# Interface edits to a minibinder against NusB

The site on the transcription antitermination protein NusB from an Oscillospiraceae bacterium poses a mixed chemical problem. Aromatic rings lie beside glutamates and arginines on a largely helical surface, so a binder must cover nonpolar groups while accommodating charges of both signs.

Target sequence: MAEKTITRREARELLLGLLFESEFRTDESYIEIYAASAEERLIPDDKYIKNAYYTIFEHKDKIDERIGKSANGWRADRLSKMSRSLLRLGAYEMMFESAIPFNVTINEVIELTKTYDDPKARTFINGVLNSMKSELEAEGVKKEERKK

Starting minibinder of 86 residues: MSPADRQFDKLEESLKEEGASEEVIEAFRRARKNSDRFLVELIEGLSPERKEEAKKRVVERVEKVKSGASETMFFIQLLDEVGKVL

The two are predicted to dock like this:
Amino acid sequence: MAEKTITRREARELLLGLLFESEFRTDESYIEIYAASAEERLIPDDKYIKNAYYTIFEHKDKIDERIGKSANGWRADRLSKMSRSLLRLGAYEMMFESAIPFNVTINEVIELTKTYDDPKARTFINGVLNSMKSELEAEGVKKEERKK
Amino acid sequence: MSPADRQFDKLEESLKEEGASEEVIEAFRRARKNSDRFLVELIEGLSPERKEEAKKRVVERVEKVKSGASETMFFIQLLDEVGKVL
């Protein structure tokens, strides 16, 4: 049966596409990229996708700094565009989405990594995101509990 | 028809030759129909040598696509392969 709305997993995949294509569109603002891509690829008007994409680029320095800290000295020129996009998605959810459990984010990003990135990137991305979880927990960040 | 459209025609033919399911072929056709102008412009901006390399990579990647591929998966994978020759 065709879906009438998109799932969060589908929304994450669409967000990844936007993040990844932004790596190639360096002369355009993220606002211009979002508007063009939403029109051209018929990206649903979904609050998660738009909010996440805008938040990532509005707070890009903060997000990239967290990634670098959690990667124990991460350097931009050592990450592929795909790995950087995956880590930005994960960092966004961990830092800004109070309702998404840390382990849900880690699991979903690893599934995307299996599909889109080099197999050896899984260990690296998993390590970075788990370090990020530990750091955020130590800083007092808590996720809302889900009810059964 | 753009030169990128000719590359997409070759990709579709490769899927048919590999025996891809109707579901996979339809997903590819929807991705073509909804292709971002950006991806087309990237391909057109390549030197002739890099354009041929991109074609080869894209054909090889599409031949490996699993049954049930989504339009979004095709976009991301195609962009990834084109990006490797930039």
């Amino acid at each position: 049966m065709a879906e009438k709305t998109i799932t969060r997993r589908e929304a994450r995949e669409l967000l990844l596409g936007l993040l990844f294509e932004s790596e190639f569109r360096t002369d355009e603002s993220y606002i211009e990229i979002y508007a063009a891509s939403a029109e051209e690829r018929l990206i649903p008007d979904d609050k998660y996708i738009k909010n996440a994409y805008y938040t990532i680029f509005e707070h890009k320095d903060k997000i990239d700094e967290r990634i670098g800290k959690s990667a124990n000295g991460w350097r931009a020129d050592r990450l592929s565009k795909m790995s950087r996009s995956l880590l930005r998605l994960g960092a966004y959810e961990m830092m800004f989405e109070s309702a998404i459990p840390f382990n849900v984010t880690i699991n979903e990003v690893i599934e995307l990594t299996k599909t889109y990135d080099d197999p050896k990137a899984r260990t690296f991305i998993n390590g970075v995101l788990n370090s990020m979880k530990s750091e955020l927990e130590a800083e007092g960040v808590k996720k809302e509990e889900r009810k059964k | 028809m753009s030169p990128a459209d000719r590359q997409f025609d070759k990709l579709e033919e490769s899927l048919k030759e590999e025996g891809a399911s109707e579901e996979v072929i339809e997903a590819f056709r929807r991705a073509r129909k909804n292709s971002d102008r950006f991806l087309v412009e990237l391909i057109e901006g390549l030197s002739p040598e890099r354009k041929e390399e991109a074609k080869k990579r894209v054909v090889e990647r599409v031949e490996k696509v699993k049954s049930g591929a989504s339009e979004t998966m095709f976009f991301i994978q195609l962009l990834d392969e084109v990006g490797k020759v930039l």

The binder meets the site mainly through helix 5, helped by helix 3 and the loop before it. Each design edits the best one so far, called the parent. All structures and binding effects are computed rather than measured, and may be mistaken.

## T to N at position 72

Binder T72, in helix 5, rests against target E13 and L14. With asparagine here, the binder is predicted to bind more avidly, and the edit is kept. N72 retains the L14 contact and hydrogen-bonds to the backbone of target E13, which probably helps anchor the helix.

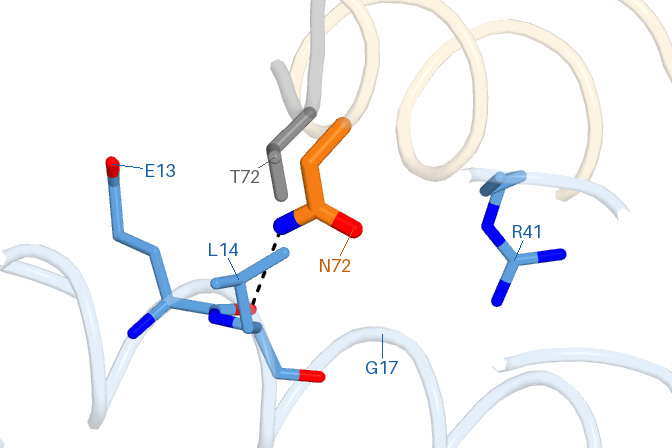
T to N at position 72, with the old side chain gray, the new one orange and target E13, L14, G17 and R41 blue. Only one of the repeated predictions is pictured each time, with dashes for its possible hydrogen bonds; only those that persist from model to model count as bonds in the text.

## I to T at position 76

Binder I76, in helix 5, touches target L16, G17 and Y116. Introduced into the parent, threonine produces a predicted loss in binding and is dropped. The complex has no reliable modelled arrangement. A smaller, polar side chain plausibly fills the space over target G17 less well.

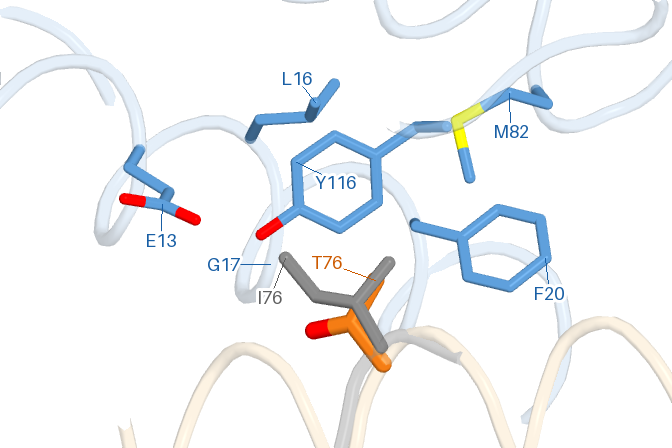
I to T at position 76, near target L16, G17, F20 and Y116.

## D to H at position 36, N to H at position 72, L to W at position 79

Binder loop residue D36 forms a salt bridge with target R41, touches E40 and lies near E21. In helix 5, N72 engages target E13 and L14, while L79 contacts target F20, E21 and F24. The computed result is a large setback, and the parent stands. The binder cannot be placed with confidence. The bulkier rings may crowd the interface, but no single edit can be blamed.

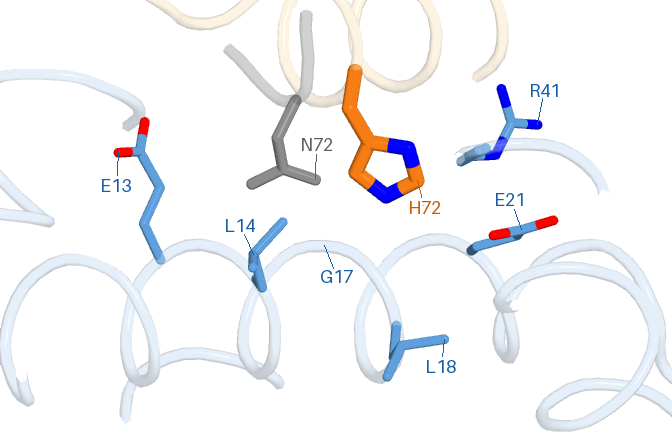
N to H at position 72, near target E13, L14, G17 and R41.

## N to R at position 72

Binder N72 hydrogen-bonds to the target E13 backbone and touches L14. With arginine, the binder is expected to bind far less avidly, so asparagine stays. No dependable geometry emerges. Arginine is probably too long for this close approach, and its charge may be unwelcome near target R41.

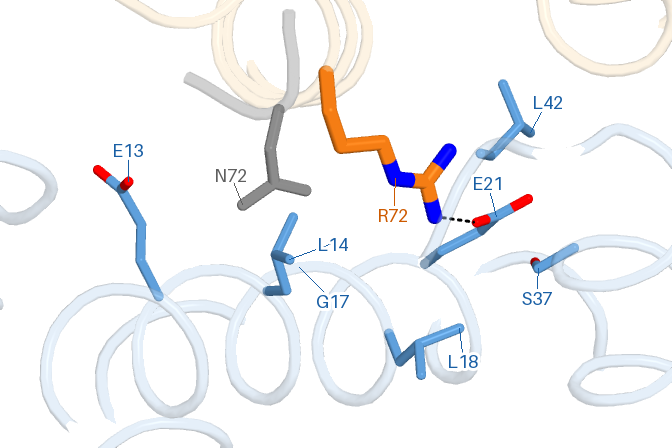
N to R at position 72, near target E13, L14, L18 and E21.

## L to I at position 42

Binder L42, in helix 3, only grazes target F24. Isoleucine produces a loss in predicted binding and is not kept. I42 makes no lasting target contact. Branching next to the backbone may disturb the helix or its packing within the binder.

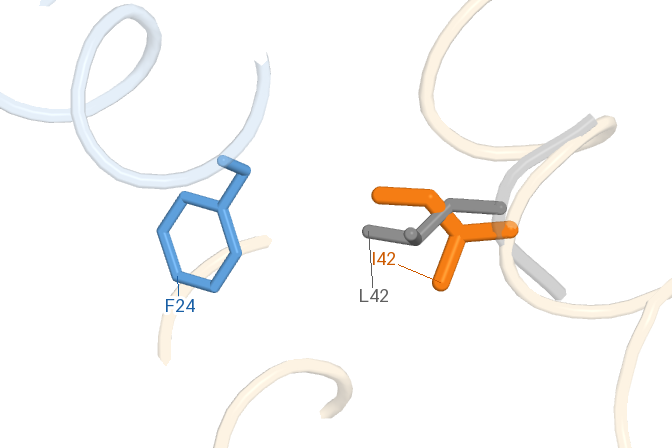
L to I at binder position 42, near target F24.

## L to V at position 42

The same binder leucine, at the fringe of target F24, becomes valine. The prediction is a setback, and L42 remains. The binder's placement is uncertain. Valine shares isoleucine's branching, which suggests that shape matters here beyond nonpolar character.

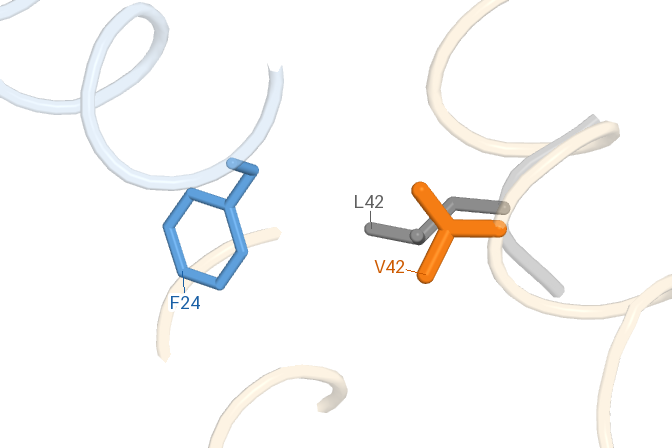
L to V at binder position 42, near target F24.

## L to G at position 79

Binder L79 lies against target F20, E21 and F24. With glycine, the binder is predicted to bind far less avidly, and the edit is discarded. The complex does not settle into a credible arrangement. Glycine removes the side chain covering the rings and tends to destabilize helices, and either effect could explain the loss.

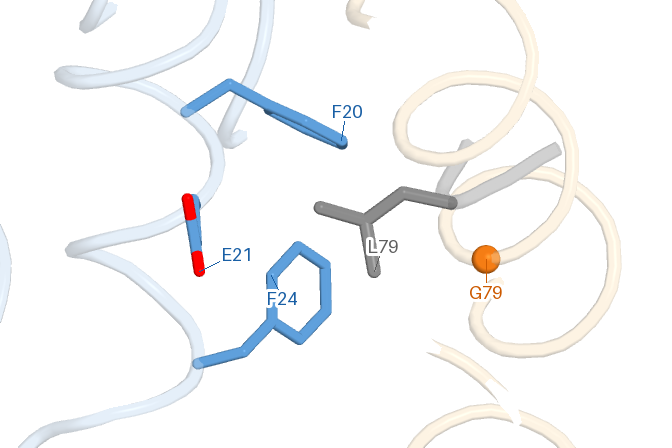
L to G at position 79, near target F20, E21 and F24.

## S to V at position 35, M to Q at position 73

Binder loop residue S35 has no consistent target contact, while M73 in helix 5 touches target Y116. Together the edits produce a computed gain in binding, and both carry forward. V35 finds no regular partner and Q73 still touches Y116, so the contacts do not explain the gain.

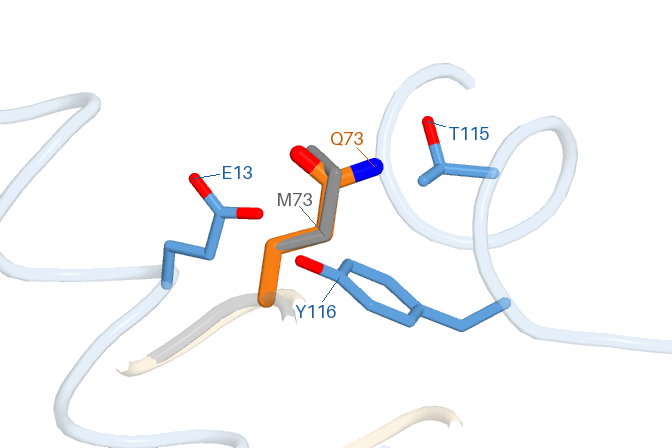
M to Q at position 73, near target E13, T115 and Y116.

## D to N at position 36, K to A at position 51, Q to L at position 77

Binder D36 pairs with target R41 but sits near the like charge of E40. K51, in helix 4, has no stable target contact. Q77, in helix 5, hydrogen-bonds to the target T115 backbone and touches Y116. The set is a predicted improvement and becomes the parent.

N36 hydrogen-bonds to target E21 and S37 and rests against E40 and R41. L77 keeps the Y116 contact, and A51 remains unengaged. Elsewhere, binder N34 now touches target R41, binder N72 hydrogen-bonds to that arginine, and binder R61 bonds to the target Y116 backbone. A neutral amide probably suits the nearby glutamates better than aspartate, although its contribution is not isolated.

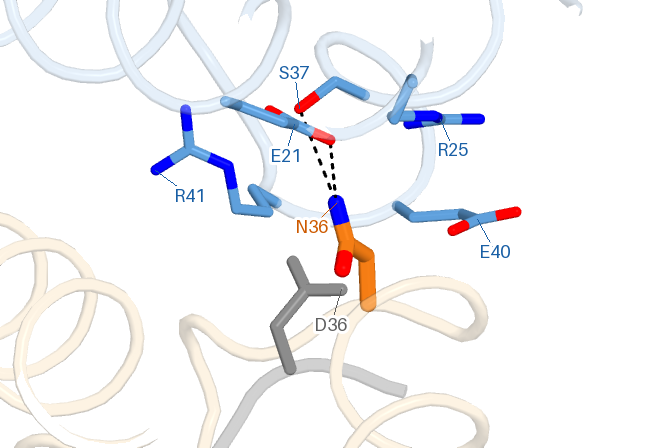
D to N at position 36, near target E21, S37, E40 and R41.

## N to D at position 72, Q to M at position 73, I to V at position 76

Binder N72 hydrogen-bonds to target R41 and the E13 backbone and touches L14. Q73 and I76 both contact target Y116, with I76 also covering G17. With these edits, the binder is expected to bind far less avidly, and none is kept.

D72 retains L14 and forms a salt bridge with R41 but loses the backbone bond. M73 touches target T115 and Y116, V76 trades target G17 for F20, and binder S70 gains a hydrogen bond to target E13. Charged aspartate cannot donate a hydrogen bond and valine fills less space, so either may outweigh the new contacts.

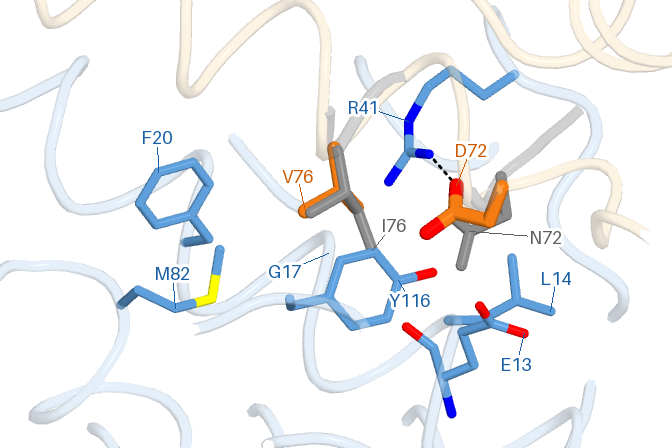
I to V at position 76 and N to D at position 72, near target E13, G17, F20, R41 and Y116.

## D to L at position 80

Binder D80, in helix 5, sits against target F20. Introduced into the parent, leucine produces a gain in modelled binding and is retained. L80 touches the same ring, so the likely benefit is chemical: it covers an aromatic surface without the cost of stripping water from a charge.

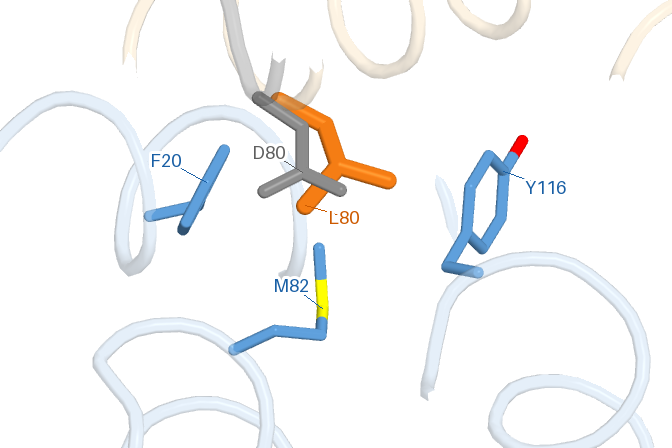
D to L at position 80, near target F20, M82 and Y116.

## S to G at position 67

Binder S67 lies in a loop and has no persistent target contact. Glycine is a predicted setback, so serine stays. G67 makes no such contact either. Added loop flexibility is a possible cause, but the contacts give no answer.

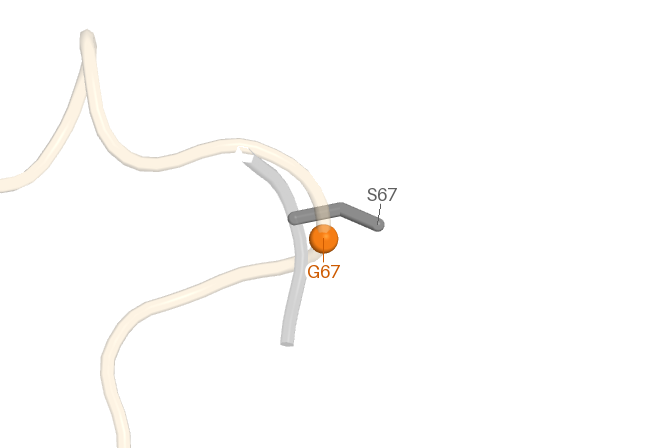
S to G at position 67, with no target residue close enough to draw.

## E to V at position 63, F to Y at position 75

Binder E63, in helix 4, has no regular target partner, while F75 in helix 5 touches target E21 and R41. With both edits, the binder is predicted to bind more avidly, and both carry forward. Y75 hydrogen-bonds to E21 and still touches R41, while V63 stays unengaged. The hydroxyl may help satisfy the glutamate, but an indirect effect of V63 is also possible.

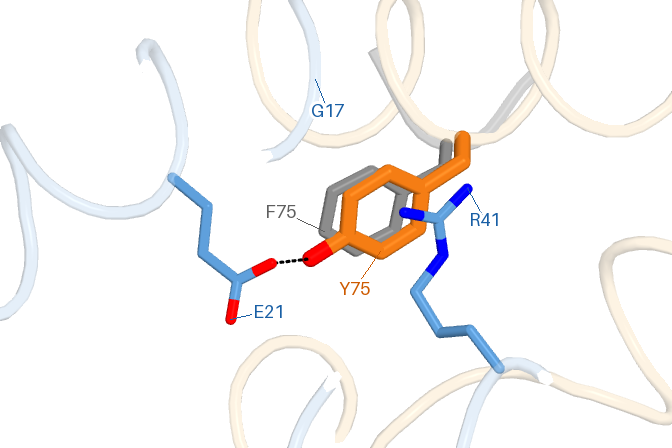
F to Y at position 75, near target G17, E21 and R41.

## R to K at position 32, V to A at position 58

Neither binder R32 in helix 2 nor V58 in helix 4 consistently touches the target. The pair produces a large loss in computed binding and is dropped. The new residues also lack stable contacts. However, binder N36 loses its bond to target S37, and binder N34 exchanges contact with target L42 for a bond to the R41 backbone. Altered packing within the binder may shift this region.

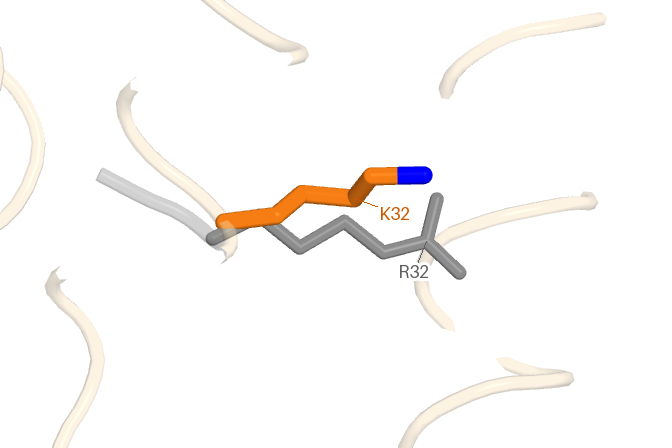
R to K at position 32, with no target residue close enough to draw.

## F to Q at position 38, L to I at position 80

Binder F38, in helix 3, spans target E21, F24 and R25, and binder L80 covers target F20. The prediction is a setback, leaving the parent unchanged. Q38 keeps only R25, I80 adds target M82 and Y116, and binder N36 loses its bond to target S37. Reduced cover over F24 may outweigh the added contacts, though the edits are not separated.

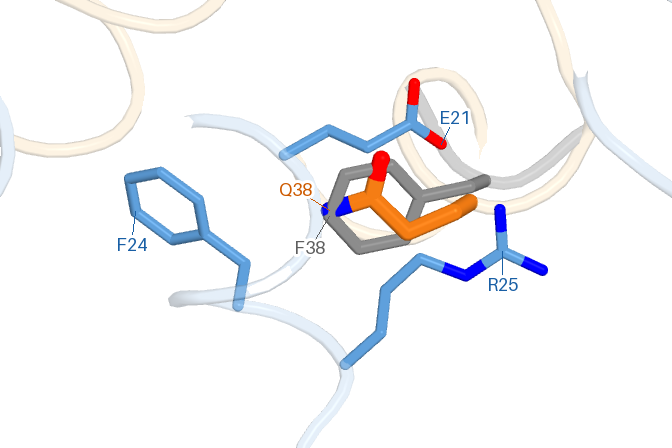
F to Q at position 38, near target E21, F24 and R25.

## R to E at position 30

Binder R30, in helix 2, makes no sustained target contact. With glutamate, the binder is expected to bind far less avidly, so arginine stays. E30 has no regular partner either, yet binder N34 loses contact with target R41 and binder N36 loses its bond to target S37. The charge reversal may displace the neighboring loop or repel the site's glutamates from a distance.

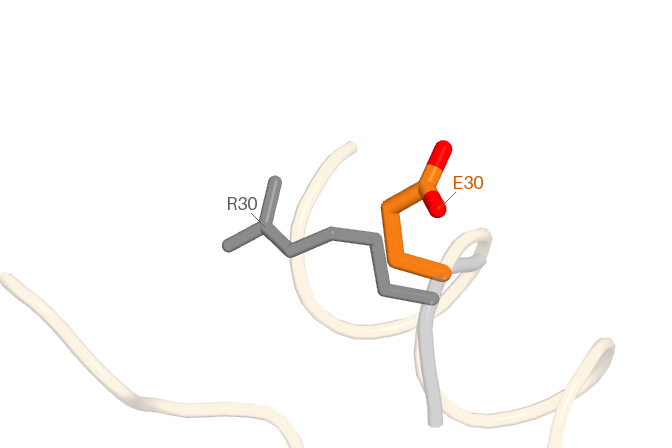
R to E at position 30, with no target residue close enough to draw.

## Q to M at position 73, Y to F at position 75

In this parent, binder Q73 hydrogen-bonds to target E13 and touches Y116, while Y75 bonds to target E21 and touches R41. Restoring the starting residues produces essentially no net change in predicted binding, and the parent is retained. Both hydrogen bonds vanish, but M73 touches Y116, F75 rests against E21 and R41, and binder I76 gains target L16. Nonpolar contact may compensate for the lost bonds, or the edits may offset each other.

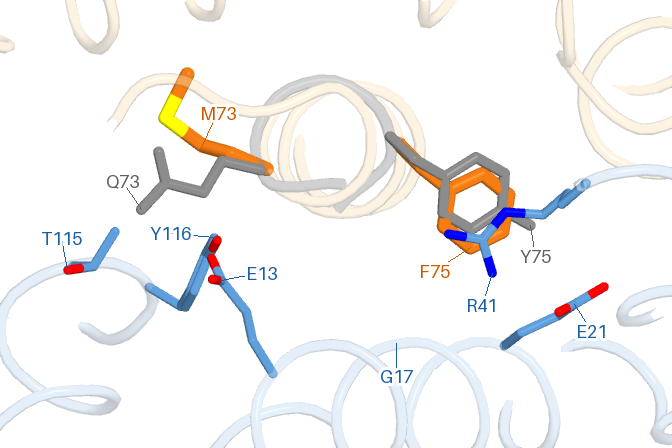
Y to F at position 75 and Q to M at position 73, near target E13, E21, R41 and Y116.

## The combined edits

The best design is the one formed by adding E to V at position 63 and F to Y at position 75. It also carries V35, N36, A51, N72, Q73, L77 and L80. Its predicted binding is far better than that of the starting design, and its interface is modelled with confidence.

Final sequence: MSPADRQFDKLEESLKEEGASEEVIEAFRRARKNVNRFLVELIEGLSPERAEEAKKRVVERVVKVKSGASENQFYILLLLEVGKVL

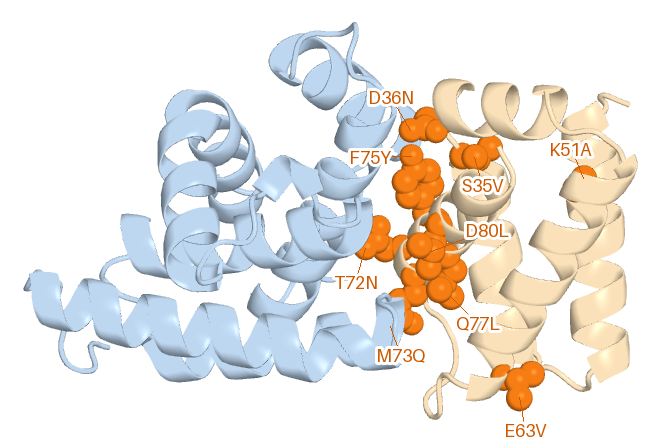
The final complex, with the target pale blue, the binder pale orange and side chains that differ from the start as orange spheres.

The predictions favor substantial nonpolar side chains over target G17, F20, F24 and Y116. Single edits support binder I76, L79 and L80, while the evidence for F38 and L77 comes from combined edits. Beside the target's charged residues, they favor neutral amides: N72 for the E13 backbone and R41, and, less certainly, N36 for E21 and S37. Positions 73 and 75 appear more tolerant, accepting glutamine with tyrosine or methionine with phenylalanine.

The predictions disfavor threonine at 76, glycine at 79, aspartate against target F20, and arginine at 72, where histidine and aspartate are also suspect. Residues with little or no target contact matter as well: the predictions favor keeping binder R30, L42 and S67, and avoiding the joint change to K32 and A58.